# Mutating a helical minibinder against a thioredoxin domain-containing protein

The surface covered by this binder was a mixed patch on a thioredoxin domain-containing protein from Propionibacteriales. It centred on a short helical stretch and its flanking loops, where hydrophobic side chains lay between acidic ones, with a strand at the edge. The binder had 67 residues and faced the patch with two helices.

Target sequence: MTRLVAGLAAAALLLSACSTAEDEGAGGTAGFVGGDGSVTIIAPEERSEAPALEGETLDGETLSTADFAGQPLIINVWGSWCAPCRAEAPELVKSSEELEGTANFLGINTRDTVAAALAFERSFGIGYPSLHDPDGVLLLEFAQLPPKAIPSTVVIDAEGRVAARVLGEVSASTLKGIVEDVNAS

Starting binder: SEMEELLERVRMVMRLQFSLLKRLKETQKKNGGTKKGKREIRRIKRRLRILKRIMKKIVKKIMKVLQ

Computed backbone of the complex, before any changes:
């Protein structure tokens, strides 16, 4: 009986939600502001396991994030259509070169065509692979990211847990600091 | 609210499922026998499996909130 009453109450709230979209206070994703570079570093005991994302790279090869276990993995969500993604690309290239051997890099190219994404990679000299995510399905699987946070960067620790998140543009110095913090013990 | 966020994710998953099922049916009809069409069918089916997994996780969270 209690579950039936709760179910009916939830349905009634859904039916009336069109006119009562306001909630009290600042309920929401505090700390997310697109394009501001906000950084969240997650203490080891608070980390949650990242999903194992699998898909095809822009070159058509199959790749899984599980293939990168044992080192920090930097995942960058981007699209060729995204002006802030263009602004951060030189920093990501610099970071990927500086952190070679210390961390792995993987892109998620979202809501984009392969042709436009490859042109973007050539233009900036991006040397690490990206999973192609034309429908945004891979991004939805990543529950730790807001679906509209582009660009965004997630750092996965060597144990496969989400250790840091950057919403908006990221710099090479920020990524270096995050990787050093994640690797410190 | 947590419930509002979960319901929005359900709507996003359902839109993608509908779109991908429609594309699957069209691809099977028009290009299902070609190498390119068979590859596209595999990609769509993989995305549908991922969306099914995501929906199961969301529904579990919704059920916890309703308790």
């Amino acid at each position: 009986m209690t579950r039936l009453v709760a179910g009916l109450a939830a349905a009634a709230l859904l039916l009336s939600a069109c006119s009562t979209a306001e909630d009290e206070g600042a309920g929401g994703t505090a700390g997310f502001v697109g394009g501001d570079g906000s950084v969240t570093i997650i203490a080891p005991e608070e980390r949650s396991e990242a999903p194992a994302l699998e898909g095809e790279t822009l070159d058509g090869e199959t790749l899984s994030t599980a293939d990168f276990a044992g080192q920090p993995l930097i995942i960058n969500v981007w699209g060729s259509w995204c002006a802030p993604c263009r602004a951060e690309a030189p920093e990501l290239v610099k970071s990927s070169e500086e952190l070679e051997g210390t961390a792995n890099f993987l892109g998620i190219n979202t809501r984009d065509t392969v042709a436009a994404a490859l042109a973007f990679e050539r233009s900036f000299g991006i040397g690490y692979p990206s999973l192609h995510d034309p429908d945004g399905v891979l991004l939805l699987e990543f529950a730790q990211l807001p679906p509209k946070a582009i660009p965004s960067t997630v750092v996965i620790d060597a144990e496969g847990r989400v250790a840091a998140r950057v919403l908006g543009e990221v710099s090479a110095s920020t990524l270096k600091g995050i990787v050093e913090d994640v690797n410190a013990s | 609210s947590e419930m509002e966020e979960l319901l929005e994710r359900v709507r996003m998953v359902m839109r993608l499922q509908f779109s991908l099922l429609k594309r699957l049916k069209e691809t099977q009809k028009k290009n299902g026998g070609t190498k390119k069409g068979k590859r596209e069918i595999r990609r769509i089916k993989r995305r549908l499996r991922i969306l099914k997994r995501i929906m199961k996780k969301i529904v579990k969270k919704i059920m916890k909130v309703l308790q």

All the structures and binding outcomes here came from computation, and none was measured in an experiment.

In the starting model, the binder's first helix laid M12 against target L140 and P147, and L16 against target D135. Binder R9 hydrogen-bonded to the backbone of target L140. From the second helix, I50, L51 and I54 covered target V137, L140 and E141 between them. Binder arginines supplied the salt bridges: R23 and R47 to target D135, R43 to target E56, and R53 to target E141.

Each variant was made from the best design so far and compared with it. All mutations were in the binder.

## Variant 1: M63E

Binder M63, near the end of the second helix, only grazed target R3. Replacing it with glutamate left predicted binding essentially unchanged. E63 found no lasting partner on the target, which suggested that the methionine's glancing contact had been worth little. The starting design stayed in place.

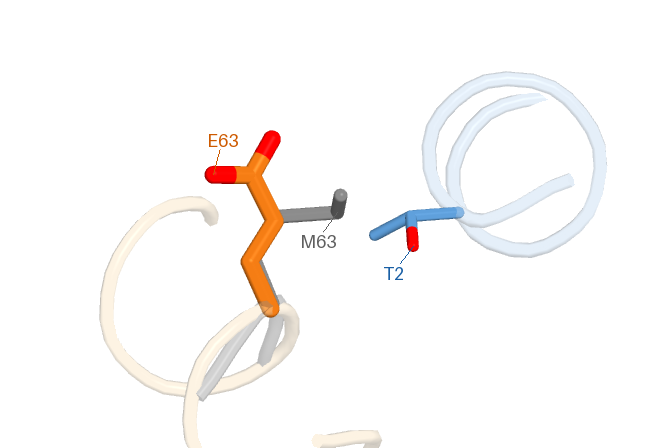
M63E near target T2, with the old side chain in gray, the new one in orange and target residues in blue. Each close-up shows one of several predicted models, with close polar atoms joined by dashes; the text goes by what most predictions agree on, which may be fewer bonds.

## Variant 2: I54V

Binder I54 rested against target L140 and E141 from the second helix, and valine shortened it by one carbon. Predicted affinity was higher, making this the best design so far.

V54 still touched target E141, and binder R9 picked up a contact with target P147. Valine keeps isoleucine's branched, hydrophobic character, so the smaller side chain may have let the helices settle more comfortably on the patch.

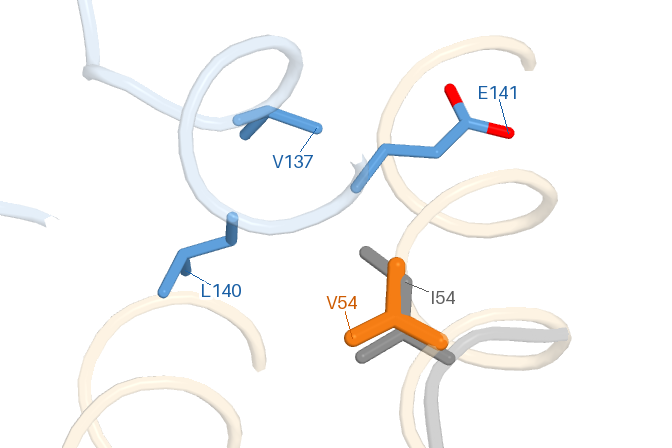
I54V with target V137, L140 and E141.

## Variant 3: V54Q

The new valine, which lay against target E141, was next changed to glutamine. The result was a large predicted loss, and the valine stayed.

No reliable bound arrangement emerged, so there were no new contacts to interpret. Glutamine is longer and ends in a polar amide, which was probably a poor match for a spot beside target L140 that had accommodated two hydrophobic side chains.

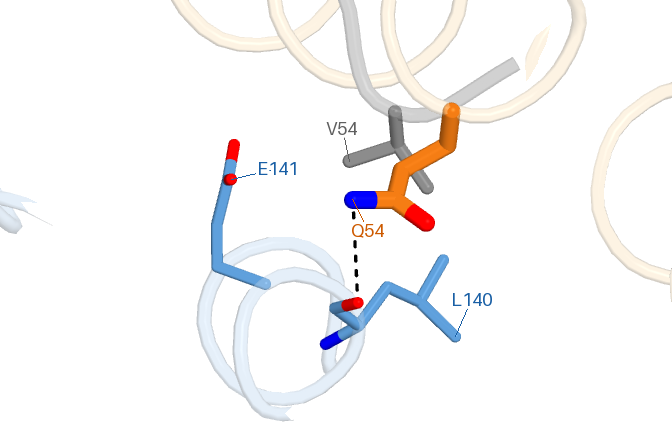
V54Q with target L140 and E141.

## Variant 4: R39K and R47L

Both mutations fell in the second helix. Binder R39 had no consistent target contact, while R47 formed a salt bridge with target D135 and leaned on target V137. The pair gave a predicted gain, and both were carried forward.

L47 kept the contact with target V137, and K39 brushed target E56. Binder R43 switched its salt bridge from target E56 to D135, and R23 regained the bridge to D135 that it had in the starting model. Plausibly, leucine suited the hydrophobic valine while other arginines took care of the aspartate. Neither mutation was tried alone, so the credit could not be divided.

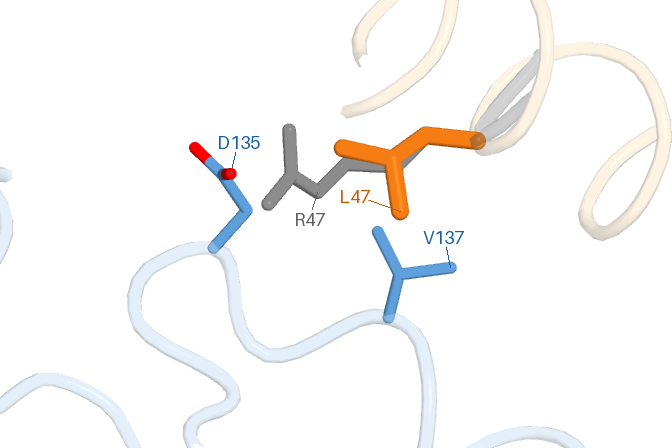
R47L with target D135 and V137.

## Variant 5: R23I and K39R

This variant replaced the first-helix arginine that bridged to target D135, and restored arginine where binder K39 had been just within reach of target E56. It ranked far lower and was dropped.

I23 made no steady contact, whereas R39 formed a salt bridge with target E56. Losing the bridge to D135 was the likelier cause, and a new one at the edge of the site apparently could not compensate. With two changes at once, that remained an inference.

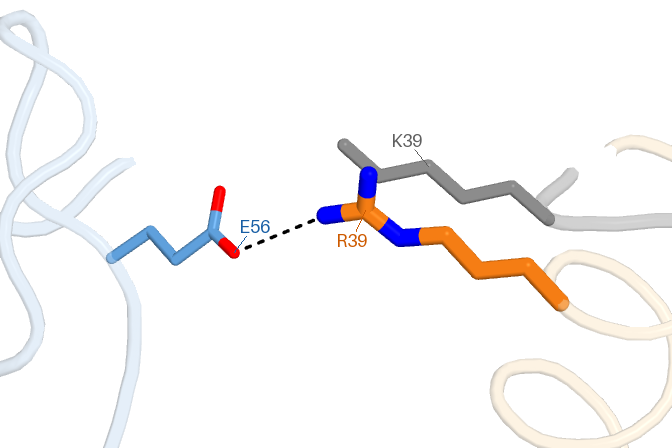
K39R with target E56.

## Variant 6: V10L

Binder V10, in the first helix, had no regular contact with the target. With leucine there, the design ranked about the same, and the mutation was not kept. L10 did not engage the target either, so the extra carbon seemed to have nothing to contribute to the interface.

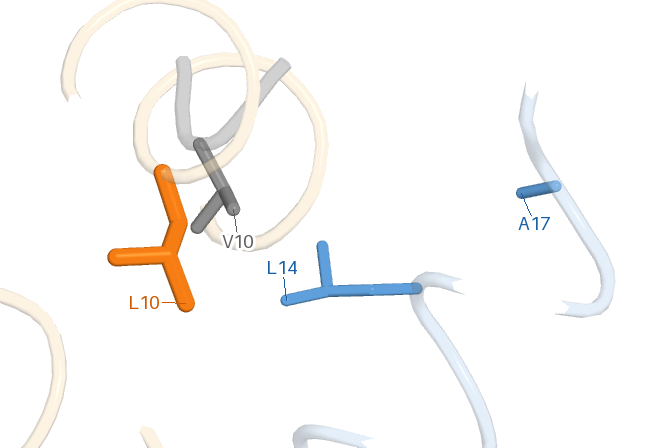
V10L with target L14 and A17.

## Variant 7: L47I

Binder L47, which sat against target V137, was swapped for its isomer isoleucine. Predicted binding was sharply reduced, and leucine was retained.

The complex could no longer be modelled with confidence. Hydrophobicity alone could not explain this, since even arginine had been workable here. Arginine and leucine are both unbranched at the beta carbon, whereas isoleucine branches right beside the backbone, and that shape may have fitted poorly against target V137.

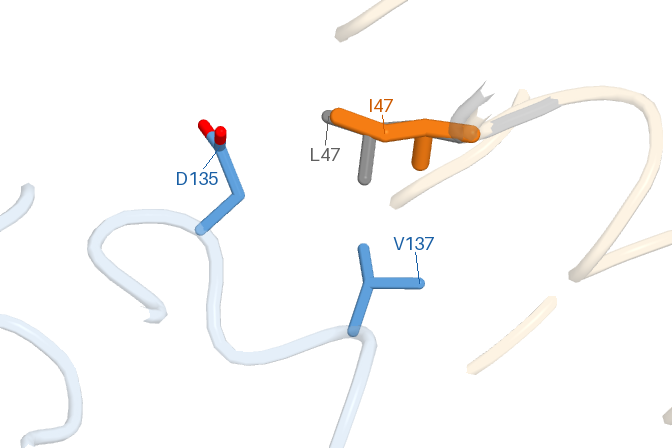
L47I with target D135 and V137.

## Variant 8: L20P

From the first helix, binder L20 made only light contact with target D135 and V137. Proline in its place produced a large predicted loss and was discarded.

The prediction gave no dependable placement for the binder. Proline lacks the backbone NH needed for a helical hydrogen bond, so it probably disturbed the helix carrying R23, besides removing a hydrophobic side chain near target V137.

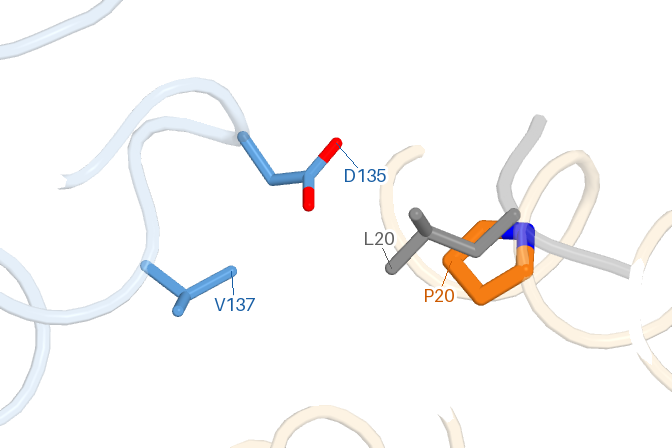
L20P with target D135 and V137.

## Variant 9: L51Q

Glutamine replaced binder L51, one of the second-helix residues gathered around target V137. Predicted affinity was much lower, so the leucine remained.

The binder's position on the target became uncertain. Glutamine is not far from leucine in size, which pointed to polarity as the problem: an amide pressed against a valine gives up hydrogen bonds to water and gets none back.

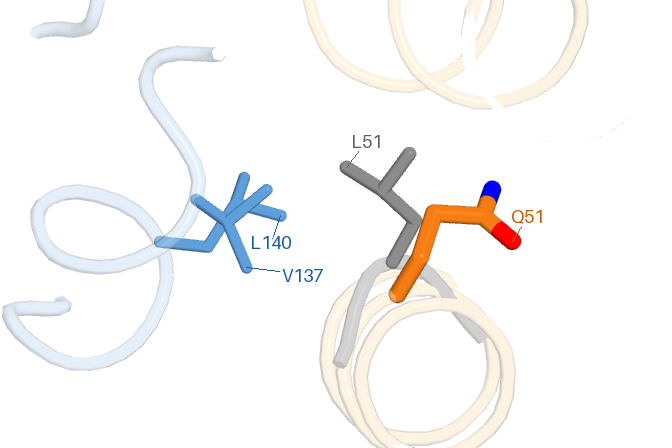
L51Q with target V137 and L140.

## Variant 10: R15E and L20D

Two acidic residues went into the first helix. Binder R15 had no stable target contact, and L20 skimmed target D135 and V137. This combination ranked far below the best design so far, and neither change was kept.

There was no trustworthy model of the complex. An aspartate at binder position 20 would put negative charge near target D135 and, like proline, remove the leucine and weaken the helix. R15E also made the binder less positive against an acidic patch, so either mutation could have contributed.

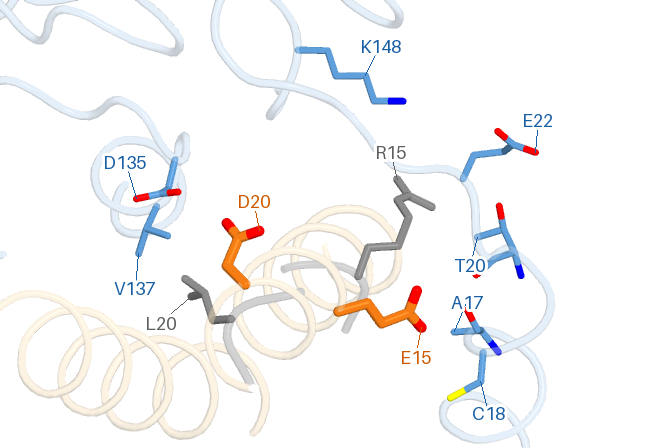
L20D and R15E, with target residues including D135, V137 and K148.

## Variant 11: M14I and I50M

Binder M14, in the first helix, made no persistent target contact, while I50, in the second, lay across target V137 and E141. Exchanging their residue types led to a large predicted loss, and both original residues stayed.

I14 remained out of contact. M50 kept both of the isoleucine's partners and also reached target L138, so the contacts did not explain the result. A flexible methionine may have fitted less snugly, or I14 may have affected the binder's own packing.

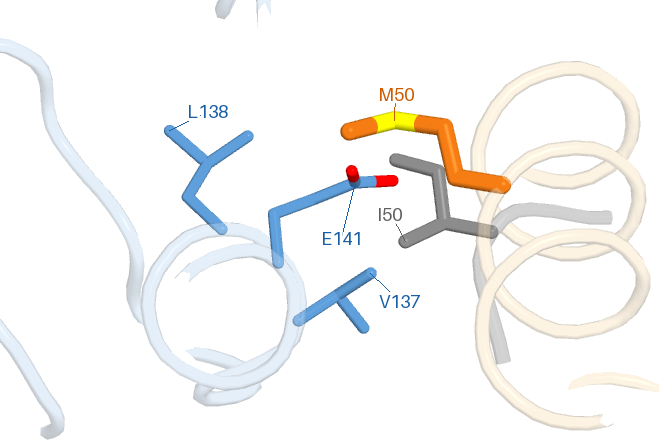
I50M with target V137, L138 and E141.

## Variant 12: V54S

In the best design so far, binder V54 touched both target L140 and E141. Changing it to serine greatly reduced predicted binding, and valine was again retained.

S54 hardly reached either target residue. Serine is small and polar, and it probably left their hydrocarbon surface poorly covered. Together with the glutamine and isoleucine results, this suggested a need for a hydrophobic side chain of about valine's size.

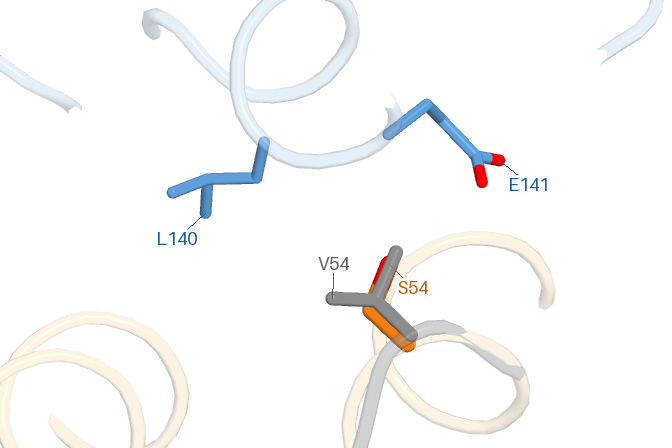
V54S with target L140 and E141.

## Variant 13: L51Y

Here binder L51, in contact with target V137, became tyrosine. The variant ranked much lower and was set aside.

No convincing bound structure was obtained. The rigid ring may have been too bulky for the space, and its hydroxyl added polarity. With glutamine also disfavored, the position appeared to call for a medium-sized aliphatic side chain.

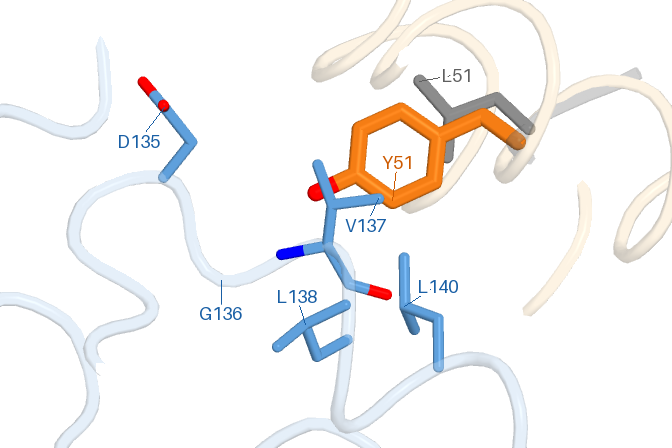
L51Y with target D135, G136, V137, L138 and L140.

## Variant 14: M12I

At this stage, binder M12 in the first helix rested on target P147. Isoleucine improved predicted binding, and this became the best design so far.

I12 contacted both target L140 and P147, recovering the L140 contact that methionine had made in the starting model. A compact, less flexible hydrophobic side chain may have filled the space between the leucine and the proline ring more consistently.

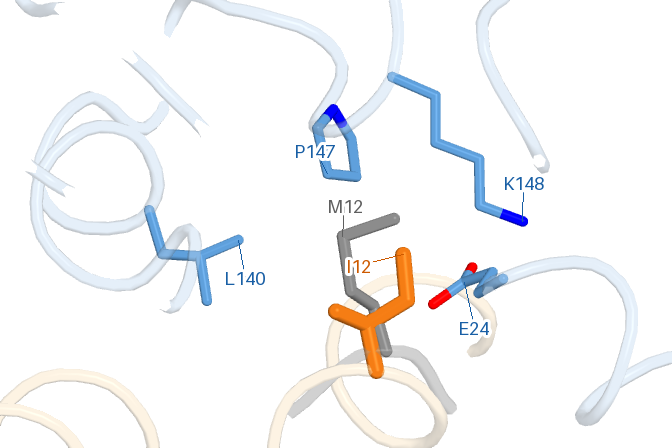
M12I with target residues including L140, P147 and K148.

## Variant 15: K57R

Binder K57, a turn beyond V54, had no steady partner on the target. Arginine made no appreciable difference to predicted affinity and was not adopted.

R57 did form a salt bridge with target E141. Exposed salt bridges often add little because water competes for both charges, and this glutamate may already have been adequately paired with binder R53.

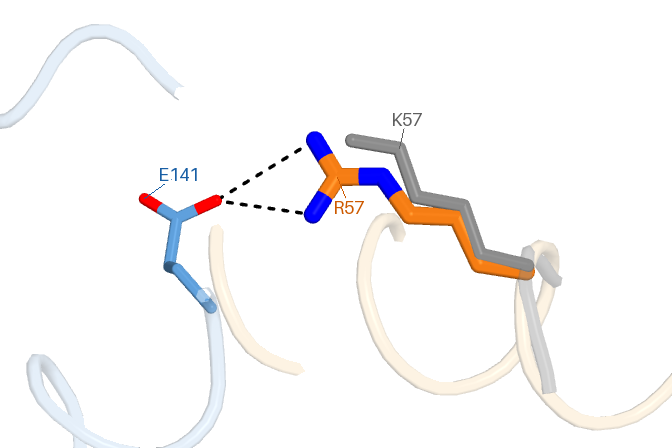
K57R with target E141.

## Variant 16: K36A

Alanine replaced binder K36, which lay early in the second helix without a lasting target contact. Predicted binding was about level, so the lysine stayed. A36 was also clear of the target, consistent with a position too remote for its charge to matter much.

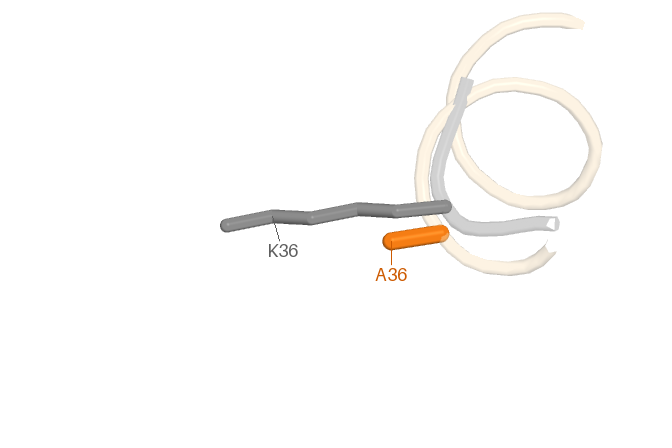
K36A, with no target residue close enough to be drawn.

## Variant 17: I58A

Binder I58, in the second helix, likewise had no consistent contact with the target. Trimming it to alanine brought a predicted gain, and the mutation was carried forward.

A58 made no steady contact either, so direct interactions did not account for the gain. Alanine favors helices more than isoleucine does, and it may have stabilized this segment or altered how the two helices fitted together.

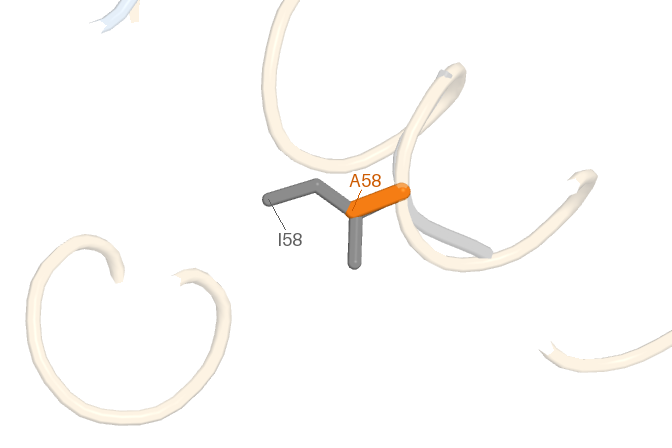
I58A, with no target residue near enough to be shown.

## Variant 18: E4M

Binder E4, near the start of the first helix, did not regularly touch the target. The methionine variant ranked much the same and was not kept. M4 stayed off the interface too, so its hydrophobic side chain presumably had nothing on the target to cover.

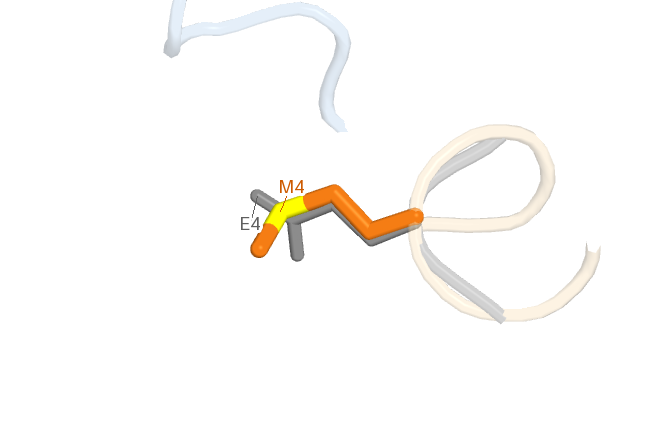
E4M, with no target residue within drawing range.

## The final design and what this target wants

The best design overall was variant 17, carrying M12I, R39K, R47L, I54V and I58A. Its predicted binding was far better than that of the starting design, and its interface was modelled with confidence.

Final binder: SEMEELLERVRIVMRLQFSLLKRLKETQKKNGGTKKGKKEIRRIKRLLRILKRVMKKAVKKIMKVLQ

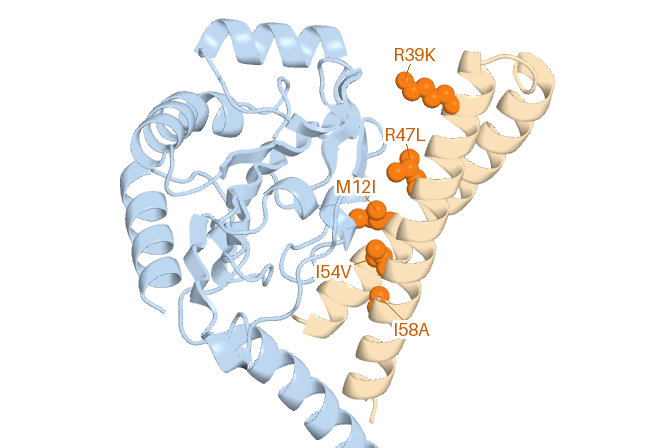
The whole final complex, with the target in pale blue, the binder in pale orange and the side chains that differ from the start as orange spheres.

The predictions favored closely fitted aliphatic side chains over target V137, L140 and P147. Binder L47, I50 and L51 surrounded target V137, while I12 and V54 met target L140, with I12 also reaching P147. Shape mattered, with leucine preferred to isoleucine at binder position 47 and valine preferred at 54.

Around that centre, the favored design answered the target's acidic residues with positive charge: binder R23 and R43 at target D135, R53 at target E141, and K39 at target E56. Binder R9 hydrogen-bonded to the backbone of target L140 and L145, and R46 to that of target E54. At the other edge, binder E5 touched target P146, and E8 paired with target K148. Most of these contacts were never tested individually.

The predictions argued against polar side chains at binder positions 51 and 54, a large aromatic at 51, beta branching at 47 and proline at 20. Paired mutations cast less certain doubt on removing R23, adding acidic residues at 15 and 20, and putting methionine at 50. An added contact did not by itself raise predicted affinity, and the models mostly favored a good hydrophobic fit, intact helices and positive charge beside target D135.